# Shaping a minibinder for a hemin receptor

We begin with a 68-residue minibinder that has no settled place on its target, a hemin receptor from a Chloroflexota bacterium, possibly just one domain of it. Every structure and outcome here is computed, not measured.

Target: MTEEQKRLVQASFQQLAPVSDVLAELFYGRLFDLDPDLRQLFTGNIRVQGRKLMEMLAVLVSGLDHPDAVQPQLEALGARHRQYGVTRSGYLTAASALMWTLEVSLGTAFTPQLRQAWAAAYTLLVESMQTPAQAR

Starting design: MFSPPFRILLRIVRYFLKNGRPFRAIKFIAAYKPKHGFSEEEKRALRSAFSSDTDDEEAVELLERLLR

Predicted complex (target, then binder):
Amino acid sequence: MTEEQKRLVQASFQQLAPVSDVLAELFYGRLFDLDPDLRQLFTGNIRVQGRKLMEMLAVLVSGLDHPDAVQPQLEALGARHRQYGVTRSGYLTAASALMWTLEVSLGTAFTPQLRQAWAAAYTLLVESMQTPAQAR
Amino acid sequence: MFSPPFRILLRIVRYFLKNGRPFRAIKFIAAYKPKHGFSEEEKRALRSAFSSDTDDEEAVELLERLLR
């Protein structure tokens, strides 16, 4: 990610943080609209899972400048999601739900540049959460 | 001018109203409702959104109960 992309994500996340519970509900509602079968993977308290998504994004955003400092937290999050049965296909559907959530929430402030920045941030998040099959 | 969190809430509300999901809009309003209630300006904005974007009388009644 470029330095500009990091700052765009950080600034927009700060605007969204006060409404994180509402955003989490919007995200999971869209996620399950896109793929109803994913609801079966979240058999526990879905509101708790929504809070965990927003916490995961907060960890990613706080670590954009210092990725080594947050890598153990992201690996732990990845292990928990694999334990829930989340697959690569599920992460791709979640990317779509996240971009939609940001677009609805931010409106015209969700510019093409900000969309690209969030997409890059989400890609780094998913790569950091997965087992190390790294390609250069 | 509305606070950034209320502005985001209102945008989500209008989205669901325009897509024929007024009870989902009600759910988001209830989840966001501040401990001391919405300001009168915020209440007017929410009422305006419902009057503009839905004909569902039950949803409007639920909104009024939330805004008390």

Each design is built on the best so far, the template, and compared with it. Substitutions are always in the binder.

## 1. Phe6Leu/Tyr15Asn

With Phe6Leu/Tyr15Asn, the design is less likely to bind, by the model. Two aromatic side chains leave the first helix, but with no reliable pose before or after, we cannot trace the loss to a contact.

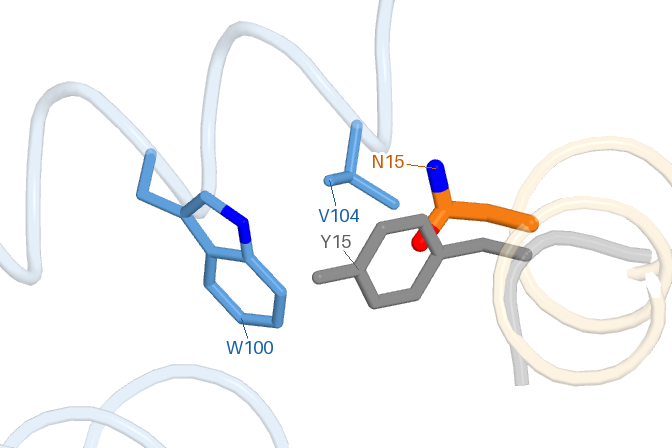
Tyr15Asn near target Trp100 and Val104, with the old side chain gray, the new one orange and target residues blue. Each close-up shows one of several predicted models, with close polar atoms joined by dashes; a bond that most other predictions lack is treated as absent in the text.

## 2. Ile8His

Ile8His lowers the predicted chance of binding. A polar ring replaces a branched hydrocarbon in the first helix, and the binder's placement stays uncertain.

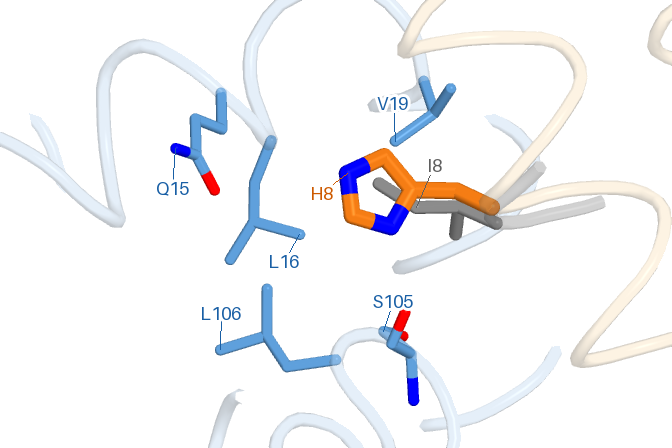
Ile8His with target Val19, Ser105 and Leu106.

## 3. Ile8Val/Ile12Asn/Phe28Met

The model finds Ile8Val/Ile12Asn/Phe28Met less likely to bind. The first helix loses hydrophobic bulk and the second loses a ring. Either could matter, but we have no dependable pose to consult.

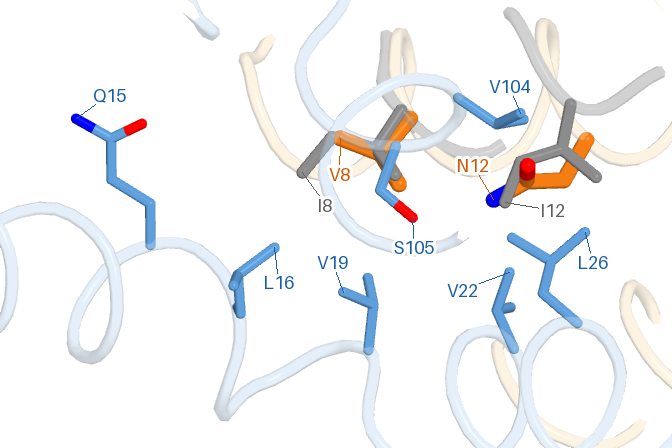
Ile8Val and Ile12Asn with target Val19, Leu26 and Ser105.

## 4. Arg11Tyr/Arg21Lys

Next comes Arg11Tyr/Arg21Lys, and binding is predicted to be less likely. The first helix gives up a positive charge while the following loop keeps one. The binder remains unplaced.

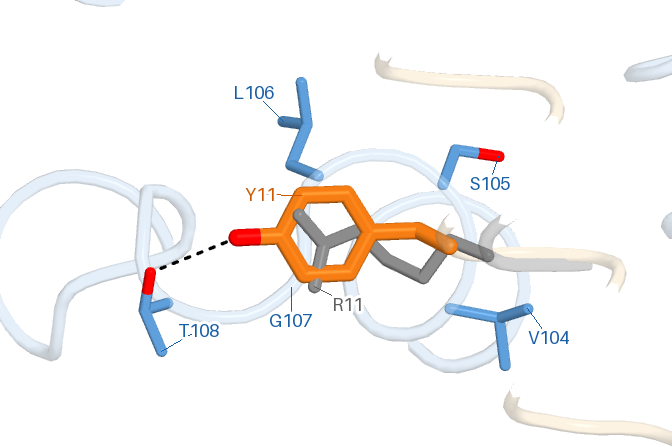
Arg11Tyr with target Ser105, Leu106 and Gly107.

## 5. Arg11Leu/Ile12Tyr/Phe16Met

Arg11Leu/Ile12Tyr/Phe16Met leaves the design less likely to bind, by the model. This reshaping of the first helix also removes the charge at position 11, and yields no clear interface.

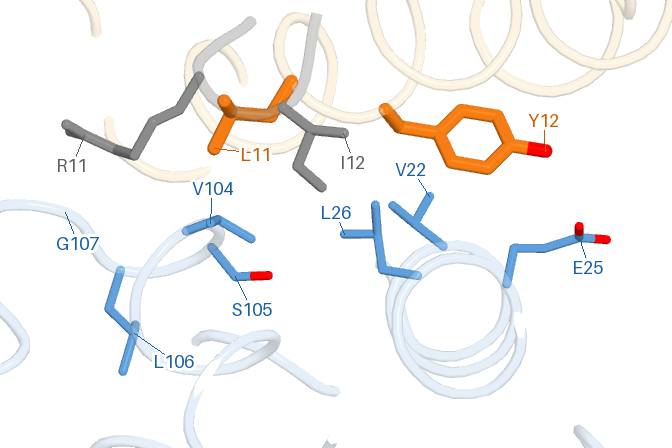
Arg11Leu and Ile12Tyr with target Leu26, Ser105 and Leu106.

## 6. Arg21Val/Arg24Ile

For Arg21Val/Arg24Ile, the modelled likelihood of binding falls. Hydrophobic side chains replace positive charges in the loop and second helix, and the pose is too uncertain to explain the result.

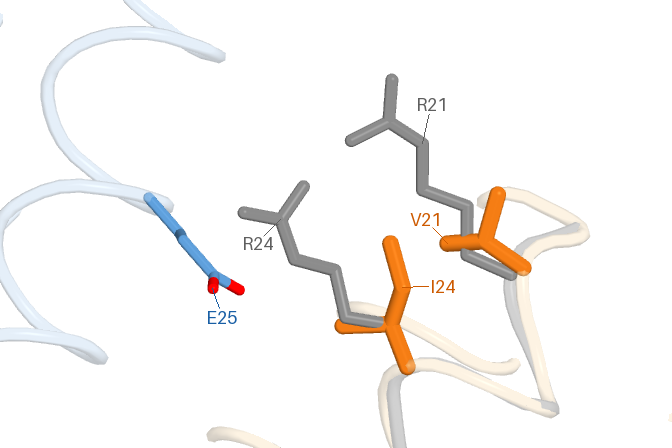
Arg21Val/Arg24Ile with target Glu25, the old binder laid onto the new pose.

## 7. Pro5Leu

Pro5Leu is about as likely to bind as the template, by the model. Removing proline's backbone constraint early in the first helix does not settle the pose. We are still working from the starting design.

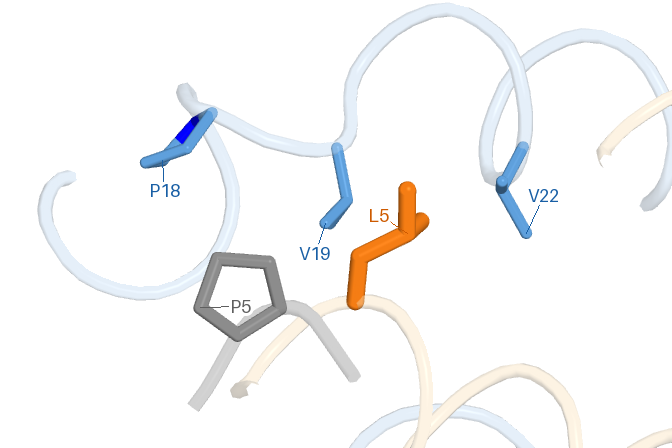
Pro5Leu with target Pro18, Val19 and Val22.

## 8. Arg21Lys

Arg21Lys alone is far more likely to bind, by the model, and becomes the template. We now have a pose, with the first two helices against the target. Yet Lys21, in the loop between them, makes no consistent contact, so its contacts do not explain the gain.

Design 4 carried this same lysine alongside Tyr11, which suggests that replacing Arg11 is what holds that design back.

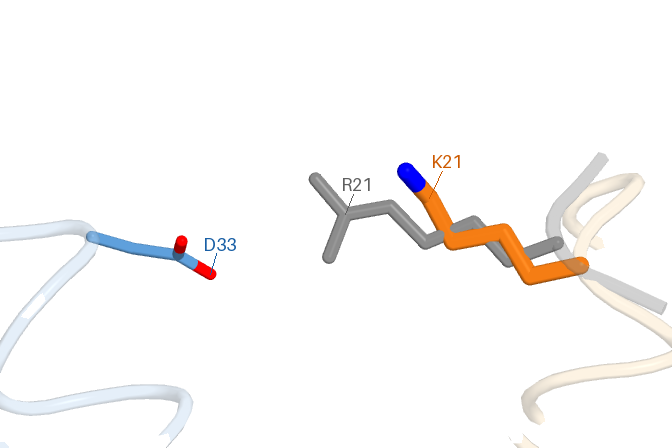
Arg21Lys with target Asp33.

## 9. Ile8Leu/Arg11Ala

Ile8Leu/Arg11Ala makes binding far less likely in the model. In the template, Ile8 rests against target Val19 and Ser105. Arg11 hydrogen-bonds to the backbone of target Ser105 and lies along target Leu106 and Gly107.

After the substitutions, the pose is uncertain again. Alanine cannot supply that side-chain hydrogen bond, and leucine branches differently from isoleucine, so either could be responsible.

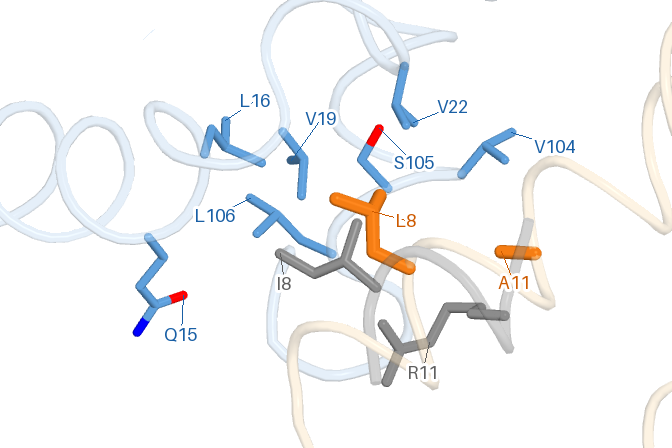
Ile8Leu/Arg11Ala with target Val19, Ser105 and Leu106.

## 10. Pro4Glu/Phe28Tyr

The model rates Pro4Glu/Phe28Tyr more likely to bind, and we carry both forward. Pro4 has no lasting contact, whereas Glu4 hydrogen-bonds to target Gln15, whose amide is a natural partner for a carboxylate. In the second helix, Tyr28 covers target Val22, Glu25 and Leu26, just as phenylalanine does. Binder Arg11 slips off target Gly107.

The new hydrogen bond is a plausible reason for the gain, though neither substitution is tested alone.

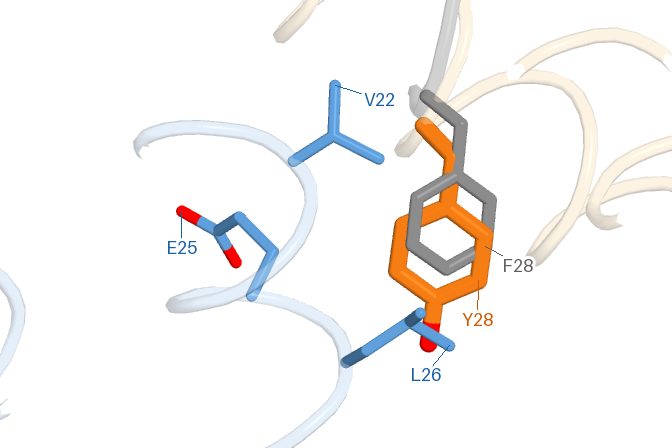
Phe28Tyr with target Val22, Glu25 and Leu26.

## 11. Glu4Ser/Arg24Lys

With Glu4Ser/Arg24Lys, the predicted chance of binding drops. The shorter serine loses the hydrogen bond to target Gln15. Arg24 forms a salt bridge with target Asp33, which Lys24 only grazes, so keeping the charge does not preserve the pairing. Binder Lys33 also comes near target Arg47, a like charge. Any of these could contribute.

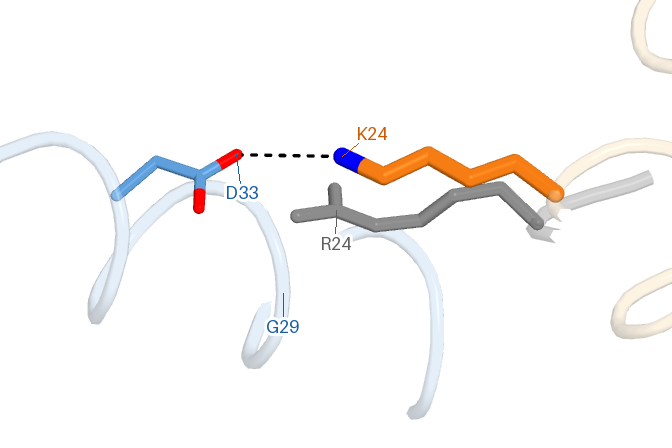
Arg24Lys with target Gly29 and Asp33.

## 12. Phe16Gln/Pro34Glu

Phe16Gln/Pro34Glu is more likely to bind, by the model, and is our new template. Phe16 sits against target Leu26 and Trp100, while glutamine hardly reaches them. In the second helix, Pro34 has no regular partner, but Glu34 forms a salt bridge with target Arg47, despite nearing the negative target Asp21.

Elsewhere, binder Leu9 meets target Val22, binder Ala31 meets target Asp21, and binder Lys35 forms a salt bridge with that aspartate. Binder Lys27 loses its bridge to target Glu25. This rearrangement may outweigh the lost aromatic packing.

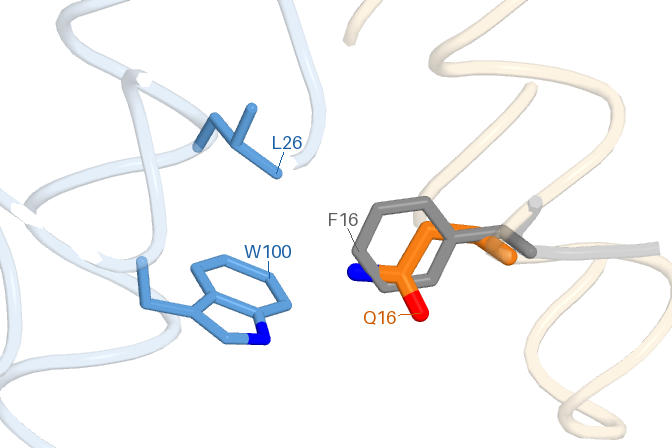
Phe16Gln with target Leu26 and Trp100.

## 13. Tyr15Leu/Ala31Gln

Tyr15Leu/Ala31Gln sharply reduces the modelled likelihood of binding. Tyr15 lies against target Trp100 and Val104 and hydrogen-bonds to the tryptophan. Leucine keeps the packing but loses the bond.

At position 31, alanine touches target Asp21 and Val22, whereas glutamine touches Val22 and Glu25. Neighboring binder Tyr32 loses target Val22. Binder Arg11 and Lys27 regain their earlier contacts, apparently without making up the difference.

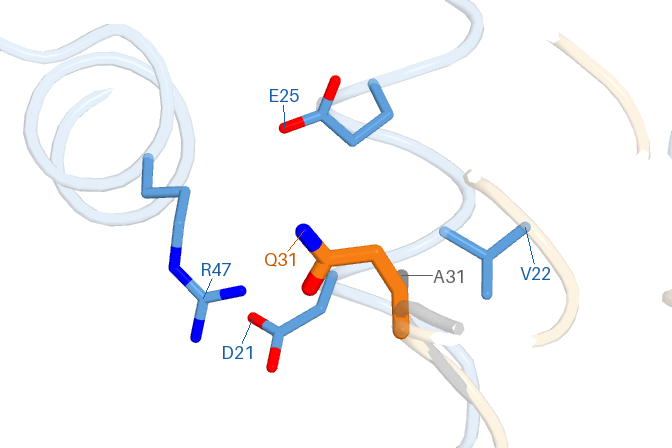
Ala31Gln with target Asp21, Val22 and Glu25.

## 14. Tyr15Asn/Lys18Gln

By the model, Tyr15Asn/Lys18Gln is much less likely to bind. The binder no longer has a reliable pose. Lys18 has no persistent contact to lose, so suspicion falls on position 15, where asparagine is probably too short and polar to replace the ring against target Trp100 and Val104.

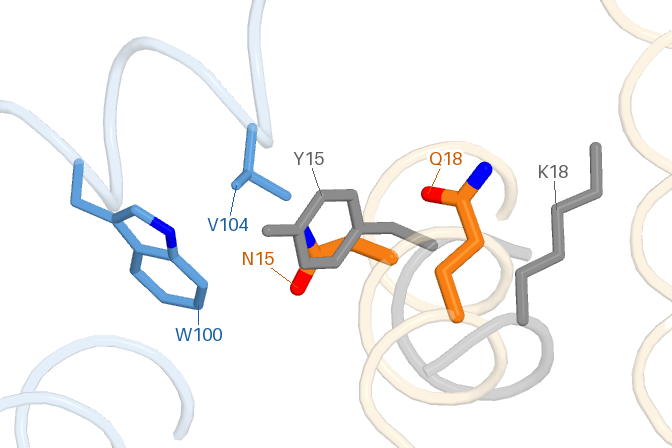
Tyr15Asn/Lys18Gln with target Trp100 and Val104.

## 15. Ala31Ile/Tyr32Phe/Glu34Tyr

Binding becomes more likely in the model with Ala31Ile/Tyr32Phe/Glu34Tyr, and all three enter the template. Ile31 keeps alanine's contacts with target Asp21 and Val22 and extends to Glu25. Phe32 covers target Val19 and Val22 as tyrosine does. Tyr34 has no stable partner, giving up both the bridge to target Arg47 and the repulsion from target Asp21.

Binder Lys27 now lies along target Glu25 and forms a salt bridge with it, binder His36 meets target Pro18, and binder Lys35 loses its bridge to target Asp21. Fuller packing along the second helix may explain the gain, but we cannot credit one substitution.

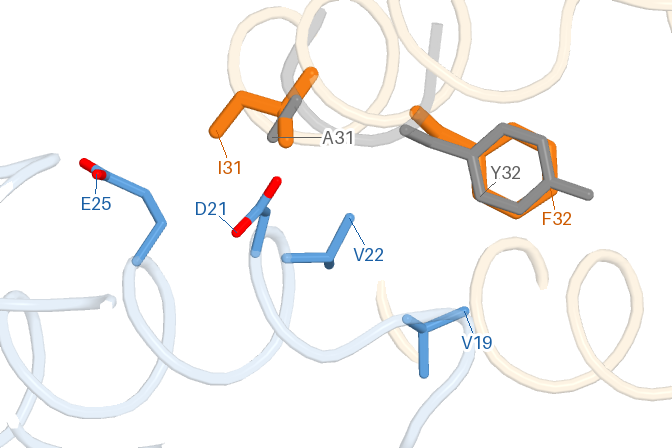
Ala31Ile and Tyr32Phe with target Val19, Asp21, Val22 and Glu25.

## 16. Tyr15Leu

On its own, Tyr15Leu is less likely to bind, by the model. Leucine still touches target Val104 but loses both the packing and the hydrogen bond with target Trp100. Binder Ile12 also leaves target Ser105, while binder Arg11 picks up target Gly107.

Hydrophobicity alone seems insufficient here. The larger drop in design 13 hints that Gln31 adds a cost, although the templates differ.

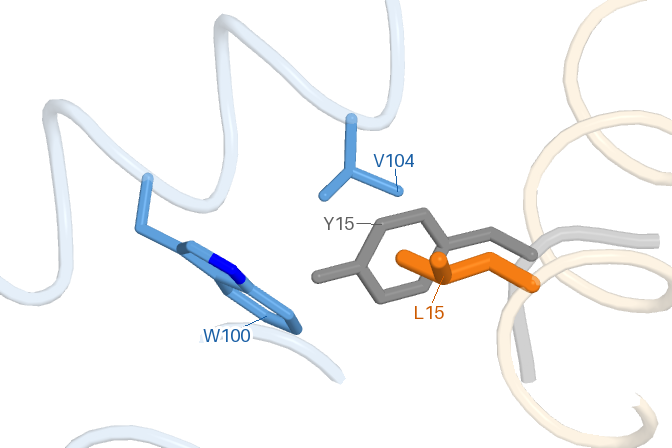
Tyr15Leu with target Trp100 and Val104.

## 17. Tyr28His

The model judges Tyr28His far less likely to bind. Histidine stays against target Val22 and Glu25, and even adds a hydrogen bond to that glutamate. But it loses target Leu26, and binder Glu4 loses its bond to target Gln15. Phenylalanine and tyrosine both reach Leu26, so this patch probably needs a larger, more hydrophobic ring.

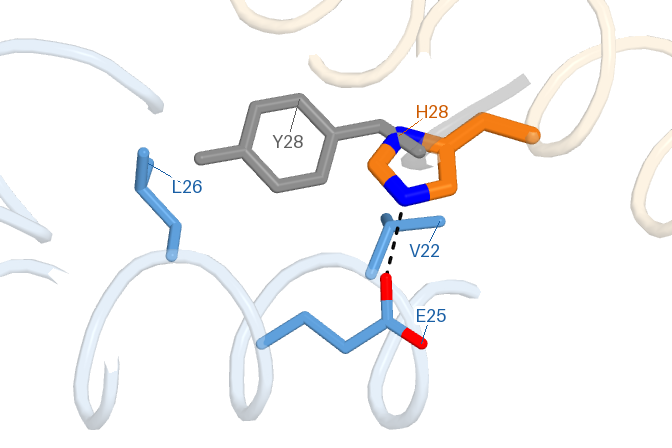
Tyr28His with target Val22, Glu25 and Leu26.

## What this target wants

Design 15 is the best overall. It has a well-defined predicted interface and is far more likely to bind than the start, by the model. Its substitutions are Pro4Glu/Phe16Gln/Arg21Lys/Phe28Tyr/Ala31Ile/Tyr32Phe/Pro34Tyr.

Final design: MFSEPFRILLRIVRYQLKNGKPFRAIKYIAIFKYKHGFSEEEKRALRSAFSSDTDDEEAVELLERLLR

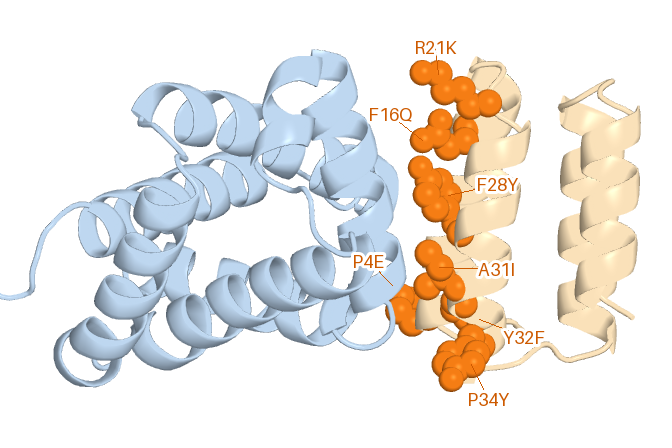
The whole final complex, target pale blue and binder pale orange, with side chains that differ from the start as orange spheres.

The predictions favor a hydrophobic face spread over two helices. Binder Ile8 and Ile12 cover target Val19, Leu26 and Ser105, while binder Tyr28, Ile31 and Phe32 gather around target Val22. Position 28 appears to need a large aromatic ring, and position 15 a tyrosine that both packs against and hydrogen-bonds to target Trp100.

Around that face, they favor polar groups with enough reach: Glu4 to target Gln15, Arg11 to the backbone of target Ser105, and His36 to the backbone of target Pro18. Positive side chains meet the target's acids, with Lys27 at Glu25, and Arg24 and, in the final pose, Lys21 at Asp33. Many of these preferences rest on contacts or combined substitutions, so they remain tentative.

The predictions argue against going back to arginine at binder position 21, against leucine or asparagine at 15, and against histidine at 28, where a new hydrogen bond does not appear to repay the lost packing.